Side-chain replacements in a minibinder against a Streptomyces rhamnosidase domain

The starting design was a 78-residue minibinder modelled against an alpha-L-rhamnosidase C-terminal domain-containing protein from Streptomyces. All structures were computed, and each reported change in binding came from a prediction model's score for the interface, with nothing measured.

Target: MVRRSRPAAVRWFHSGLVGIRQAPGKAGYRELVIDPRPVGGLTRAEGSYHTPYGLVSARWVREKGRFRLDVGLPPNTTAQVRVPTAGRKAQVTGDGAVFQGIRGARATYGVASGRHGFVGYDGEGR

Starting design: QRTLEFGGRPTEAEIERIFELANARDLRRMRREARRAGDEELYERRYDESFDEFYEENFGPEEGEPVYLRFEFPPDDQ

Predicted starting complex, target first:
Amino acid sequence: MVRRSRPAAVRWFHSGLVGIRQAPGKAGYRELVIDPRPVGGLTRAEGSYHTPYGLVSARWVREKGRFRLDVGLPPNTTAQVRVPTAGRKAQVTGDGAVFQGIRGARATYGVASGRHGFVGYDGEGR
Amino acid sequence: QRTLEFGGRPTEAEIERIFELANARDLRRMRREARRAGDEELYERRYDESFDEFYEENFGPEEGEPVYLRFEFPPDDQ
């Protein structure tokens, strides 16, 4: 069961559109990962998805070396939000996001239900 | 600026178009690299693997059903 996640394939490019996924080994979208990977040609992505708990949404925009990410979580859900920041912390808008660390070009924040905003940064060599 | 917008799950052909627009520069580079190596089938394999991964990651059976999607891409010179 836990071996059902696909291994990382050849990643000559990455196109994590909106990037909303269930946490590995979970179901029902109660625990989520929001992991947008804005690659070369995509400047904005936005999506909302039905879950058993309600709508989950994310929207991001790239402009002038910045990465703005807004997420909406329905009641009784949590997420890890992986913000592209080029190795820095994101600017966080509002309350409730808990910094969980920086790994590579991403800063990770734990969030609960509600809306959360982040400003990250494009980096070289992504 | 090119924009694609959907009020639900896109068709597989539409998903492939999203994939190609989002990755147009990298796909061109990958094709050039395969051509220089004399291995056009390398490009085809890499394309299929990359699209399959993209599809599963964003539209696979374990993803939620989209209600609304919008994607914006740079102008044509990209």
């Amino acid at each position: 069961m836990v071996r059902r996640s696909r291994p990382a394939a050849v990643r000559w490019f990455h196109s994590g559109l909106v990037g909303i996924r269930q946490a590995p080994g979970k179901a029902g979208y109660r625990e989520l990962v929001i992991d947008p990977r804005p690659v070369g040609g995509l400047t904005r992505a936005e999506g909302s998805y039905h879950t058993p708990y309600g709508l989950v949404s994310a929207r991001w925009v790239r402009e002038k070396g910045r990465f703005r990410l807004d997420v909406g979580l329905p009641p009784n859900t949590t997420a890890q939000v992986r913000v592209p920041t080029a190795g820095r912390k994101a600017q966080v808008t509002g309350d409730g996001a808990v910094f969980q660390g920086i790994r590579g070009a991403r800063a990770t924040y734990g969030v609960a239900s509600g809306r959360h905003g982040f400003v990250g940064y494009d980096g070289e060599g992504r | 600026q090119r924009t694609l917008e959907f009020g639900g799950r896109p068709t597989e052909a539409e998903i492939e178009r999203i994939f190609e627009l989002a990755n147009a520069r990298d796909l061109r580079r990958m094709r050039r690299e395969a051509r220089r190596a004399g291995d056009e089938e390398l490009y085809e394999r890499r394309y299929d693997e990359s699209f399959d991964e993209f599809y599963e990651e964003n539209f696979g059976p374990e993803e939620g059903e989209p209600v609304y999607l919008r994607f914006e891409f740079p102008p044509d010179d990209q």

The binder's second strand, E65 to F73, paired with the target strand running from T43 to H50 through backbone hydrogen bonds. Its two helices lay against target F13 and L17, and binder F71 packed against target L17, L42 and A45. Each variant was compared with the template, meaning the best design up to that point.

The first variant combined F54Y and R70Y. Binder F54 had rested on target L17, while R70 had paired its backbone with target E46 and lain near the like-charged R44. The variant was far inferior by the score, and the model could not place it confidently. Burying a hydroxyl beside leucine may have been costly, but the two replacements could not be separated.

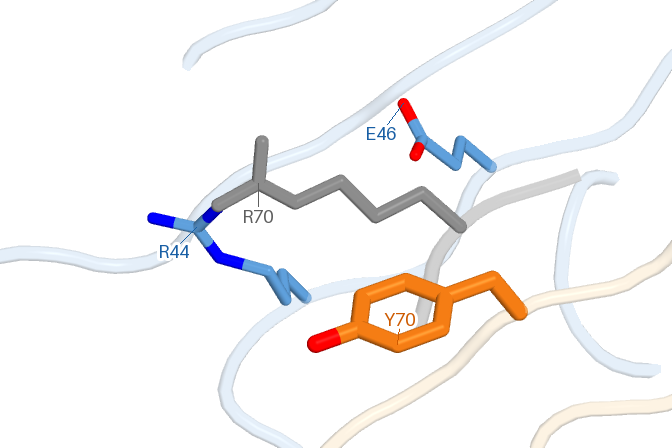
R70Y beside target R44 and E46, with the old side chain gray, the new one orange and target residues blue. These views use one predicted model apiece and draw its polar contacts as dashes; only those that persist from model to model count as bonds in the text.

Q1L replaced the binder's first residue, which had only grazed target T43. The score was essentially unchanged. Leucine made no lasting contact, suggesting that this terminus contributed little.

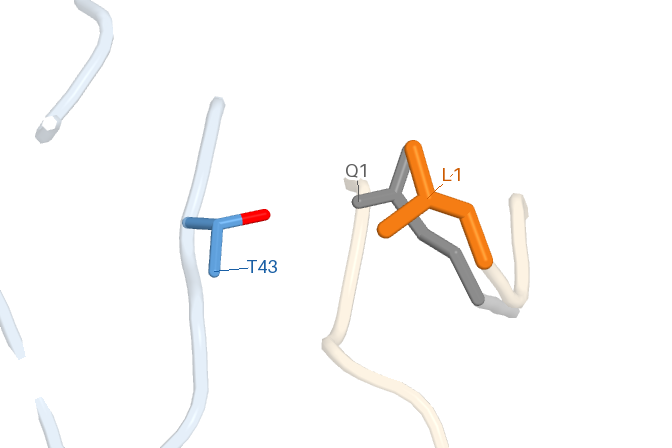
Q1L near target T43.

E33W put tryptophan in the first helix, where glutamate had no consistent target contact. By the score it was far inferior. No reliable binding position emerged, and the contacts did not explain why.

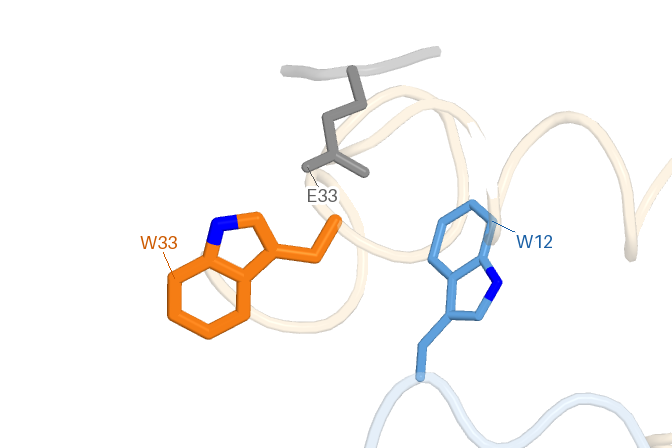
E33W near target W12, with the variant laid onto the earlier design's pose.

P74D changed the residue just beyond the pairing strand, where proline had packed against target G41 and T43. This variant was far superior by the score and became the template. Aspartate stayed against G41 and formed a backbone-to-backbone hydrogen bond with it, although binder E57 lost its salt bridge to target R21. Proline has no amide hydrogen to donate, so replacing it probably let the strand pairing extend.

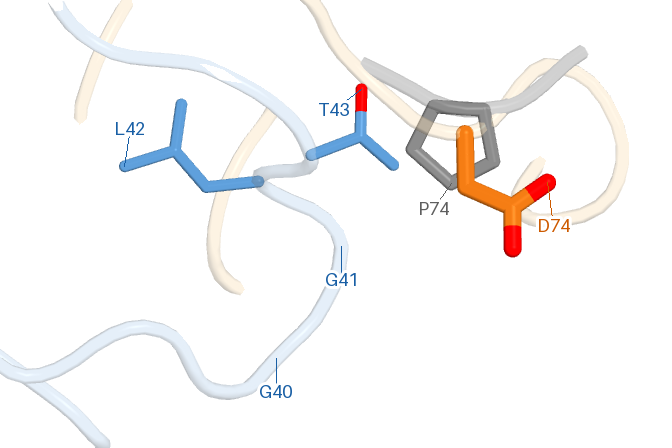
P74D beside target G40, G41, L42 and T43.

E65D shortened a residue whose backbone had bonded to target H50. It scored level with the template. The binder shifted, but aspartate kept the bond and also packed against H50, consistent with a position that worked mainly through its backbone.

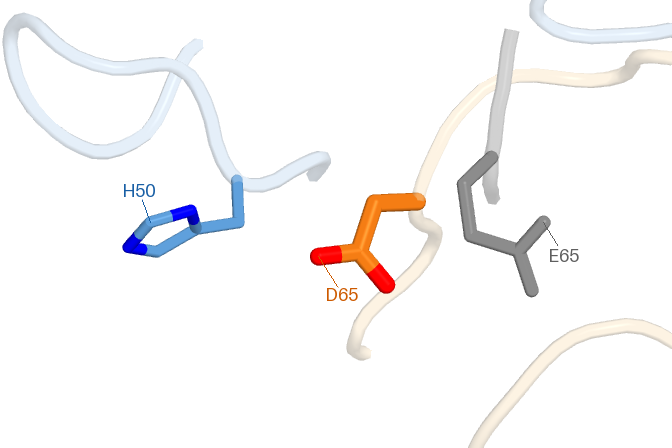
E65D at target H50, with the old binder laid onto the new pose.

Next came E72H. Glutamate had paired its backbone with target T43 and R44, and had packed against R44 and formed a salt bridge to it. The score hardly moved. Histidine kept all but the salt bridge, while binder R70 no longer lay close to R44 and binder D77 reached target G41. The bridge seemed dispensable, or these other changes offset its loss.

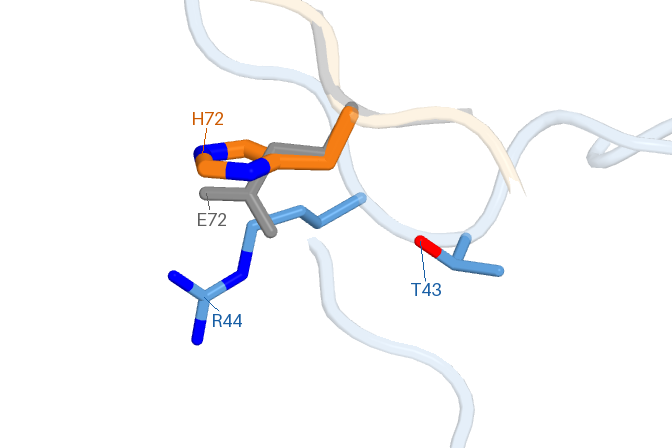
E72H against target T43 and R44.

V67D introduced a charge where valine had bonded to target S48 through its backbone and packed against Y49, H50 and L55. The result was a tie by the score. Aspartate retained the backbone bond and H50 packing, and a new hydrogen bond to H50 perhaps made up for the lost Y49 and L55 contacts.

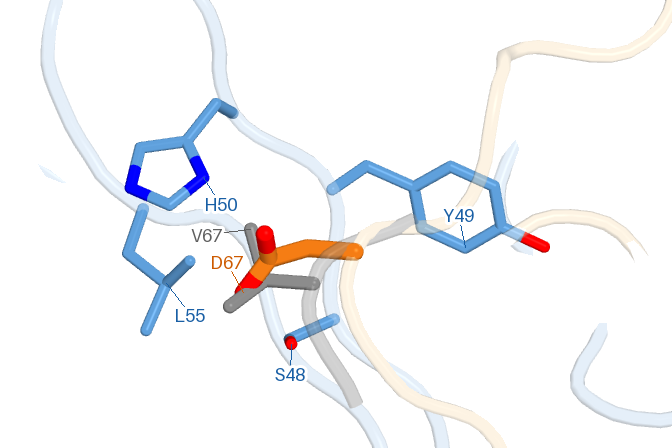
V67D among target S48, Y49, H50 and L55.

F73I exchanged the ring that had lain on target L42 for a branched chain. The score rated it inferior. Isoleucine touched both G41 and L42, and binder R70 gained packing on target E46, so the contacts alone did not explain the decline. The broader ring may have covered L42 better.

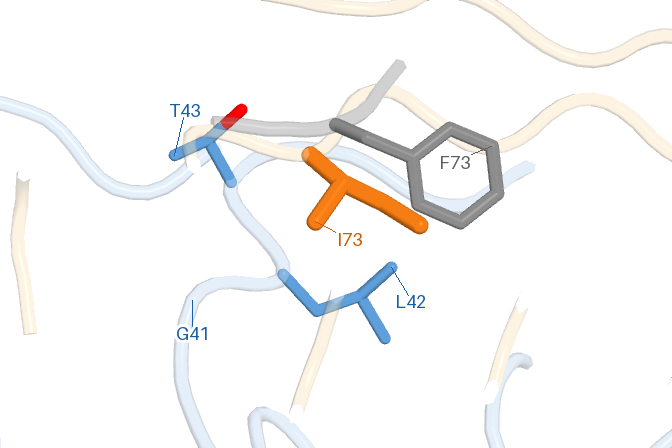
F73I beside target G41, L42 and T43.

E57T and G64Y were tested together. In the template, E57 had a salt bridge with target R37, and the backbone of G64 bonded to target Y29. The pair was neither superior nor inferior by the score. Threonine only brushed target H14 and S15, while tyrosine packed against Y29 and P52, possibly balancing the lost polar contacts.

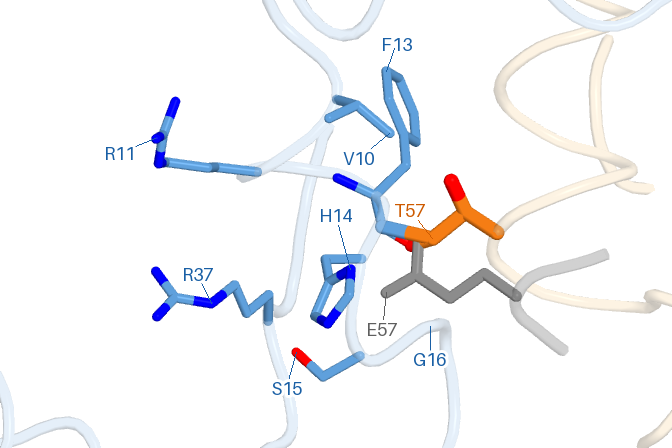
E57T near target H14, S15 and R37.

Another variant joined A22N with P66L. A22 had shared a backbone bond with target G41, and P66 had rested on target Y49. By the score, this combination was inferior. Both contacts survived, and asparagine added hydrogen bonds to the G41 and L42 backbone and packed on L42, but the binder moved. Either larger side chain may have disturbed the fit.

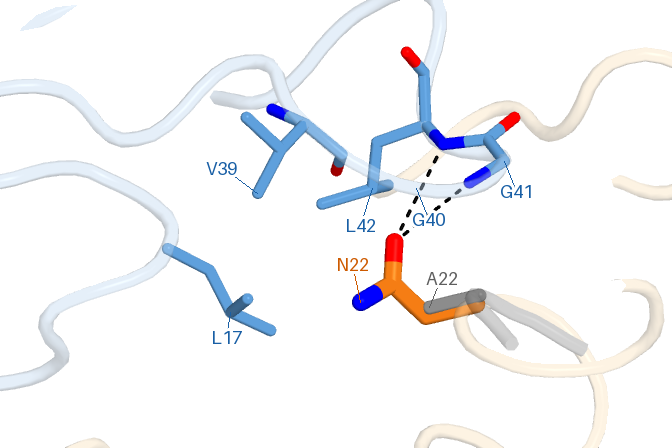
A22N near target G41 and L42, with the old binder laid onto the new pose.

D74P was combined with D77L. D74 had bonded to the backbone of target G41, and D77 had skimmed G40 and G41. The variant proved far inferior by the score. Proline packed against G41 and T43 again without the hydrogen bond, and leucine found no stable contact. Given the earlier single replacement at position 74, proline was the likely main cause.

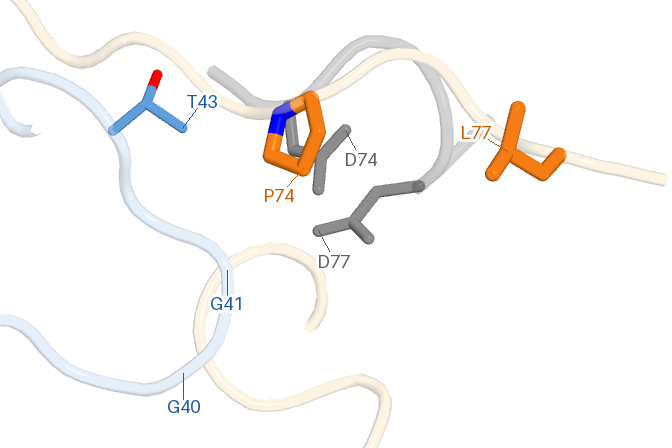
D74P and D77L near target G40, G41 and T43.

E53R reversed a charge in the second helix that by then had only slight contact with target R11. The score stayed about the same. Arginine made no sustained contact, the binder shifted, and E65 lost its backbone bond to target H50, so that end of the pairing appeared to have some slack.

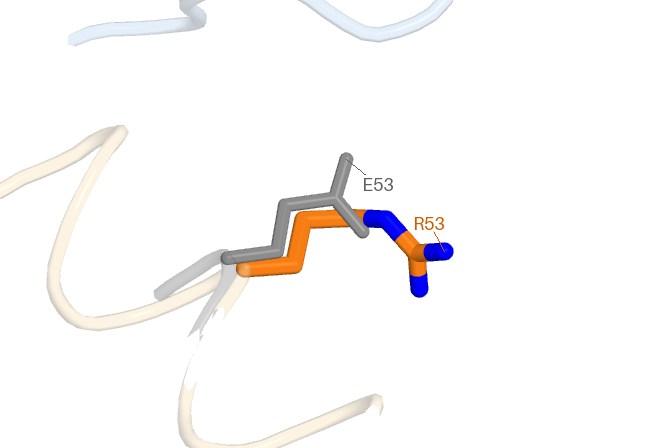
E53R, with the old binder laid onto the new pose and no target residue close enough to be drawn.

L69Q and E72I both altered the pairing strand. L69 had lightly touched target E46, G47 and Y49, and E72 had held its backbone bonds and R44 salt bridge. Together they were inferior by the score. Glutamine made only faint contacts, and isoleucine kept the backbone bonds without the bridge. The binder shifted, with F59 reaching target G16 and R70 forming a salt bridge to target E46. Since histidine had lost the R44 bridge harmlessly, the polar residue at 69 was a plausible but unproven cause.

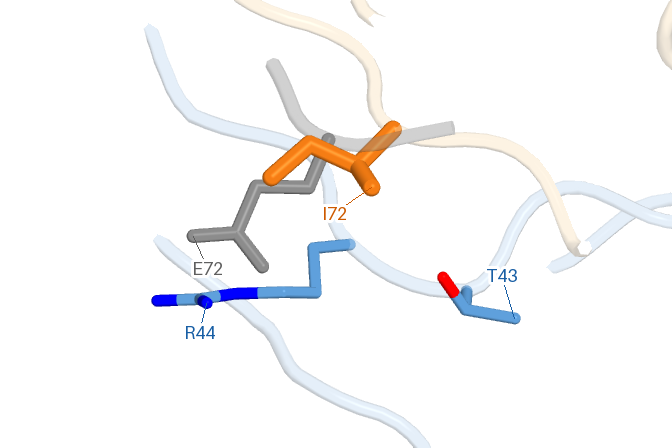
E72I against target T43 and R44.

I15M was paired with E63P. I15 in the first helix had no regular target contact, and the backbone of loop residue E63 had bonded to target Y29. This variant was superior by the score and became the template. Methionine reached target F13 and H14, and proline packed against I20 and Y49, while binder F59 left target L17. Either or both of the new nonpolar contacts could have helped.

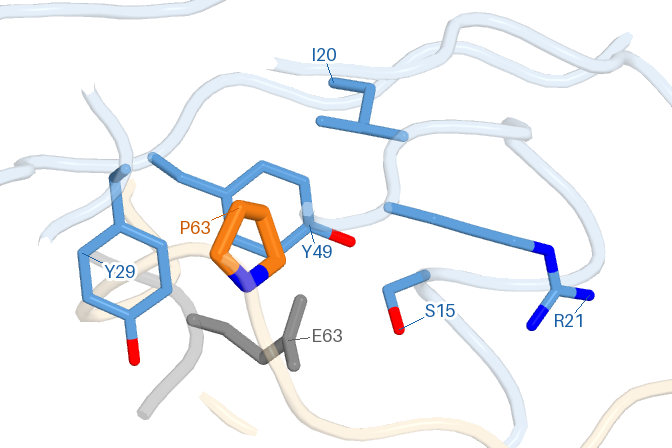
E63P among target I20, R21, Y29 and Y49.

P61E and D74E followed. P61 had grazed target S15, and D74 had packed against and bonded to G41. The score placed the variant as inferior. E61 had no persistent contact, E74 kept both G41 interactions, and the binder shifted, returning F59 to target L17. With the G41 bond intact, lost loop rigidity at 61 or extra length at 74 might have been responsible.

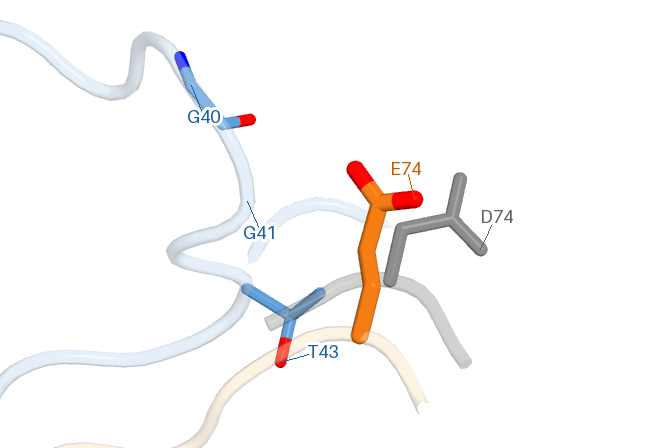
D74E near target G40, G41 and T43.

F59H changed a loop residue that now only skirted target V10, W12 and F13. It was superior by the score and was carried forward. Histidine also touched W12 and F13 only lightly, but binder D52 gained a salt bridge with target R11. The benefit may therefore have been indirect, since the local contacts did not account for it.

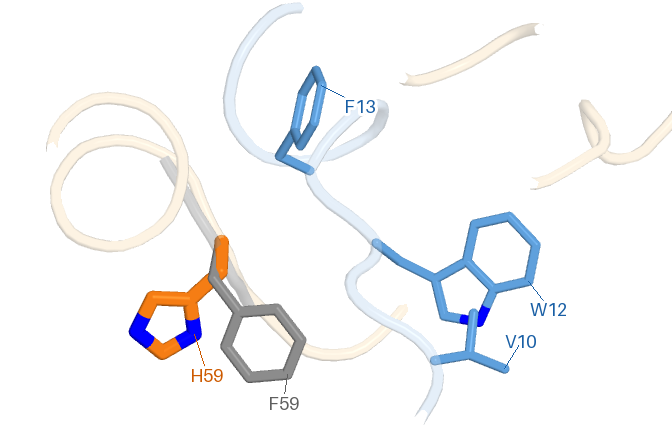
F59H near target V10, W12 and F13.

P63R replaced the proline lying on target I20 and Y49. The outcome was inferior by the score. Arginine instead pressed against the like-charged target R21, the binder shifted, and binder R9, P10 and M15 lost packing on target W12 or H14. Charge repulsion and the loss of a compact, rigid contact probably both played a part.

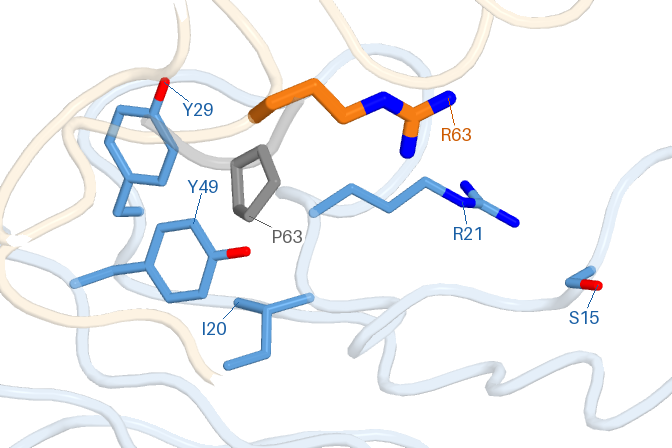
P63R among target I20, R21, Y29 and Y49.

The best design overall carried I15M, F59H, E63P and P74D. It was far superior to the start by the score, and its interface was predicted with confidence.

Final design: QRTLEFGGRPTEAEMERIFELANARDLRRMRREARRAGDEELYERRYDESFDEFYEENHGPEPGEPVYLRFEFDPDDQ

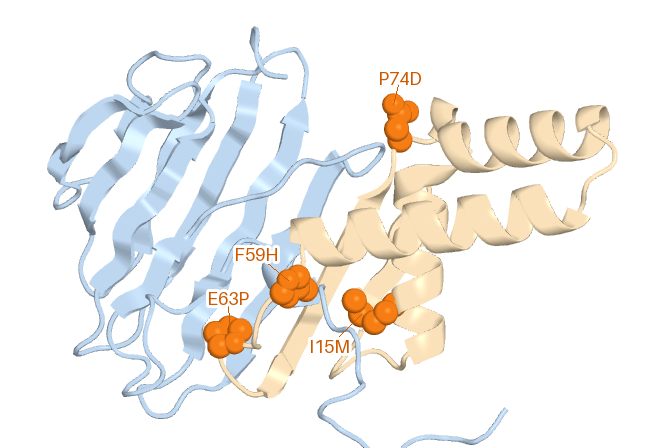
The whole final complex, with the target pale blue, the binder pale orange and the side chains that differ from the start as orange spheres.

For this target, the predictions favored a binder strand paired along target T43 to H50, extended to G41 by a residue at binder position 74 with a free backbone amide, such as aspartate. They favored phenylalanine over isoleucine at 73, against target L42, and compact proline at 63, against I20 and Y49. In the final model, binder F54 and F71 covered target L17 and its neighbors, M15 lay on W12, F13 and H14, and D52 paired with R11, though none of these was tested alone. Histidine was preferred to phenylalanine at 59, while positions 1, 53, 65, 67 and 72 tolerated the single replacements tried. The predictions argued against proline at 74, arginine at 63 beside target R21, tryptophan at 33, and tyrosines at 54 and 70 together.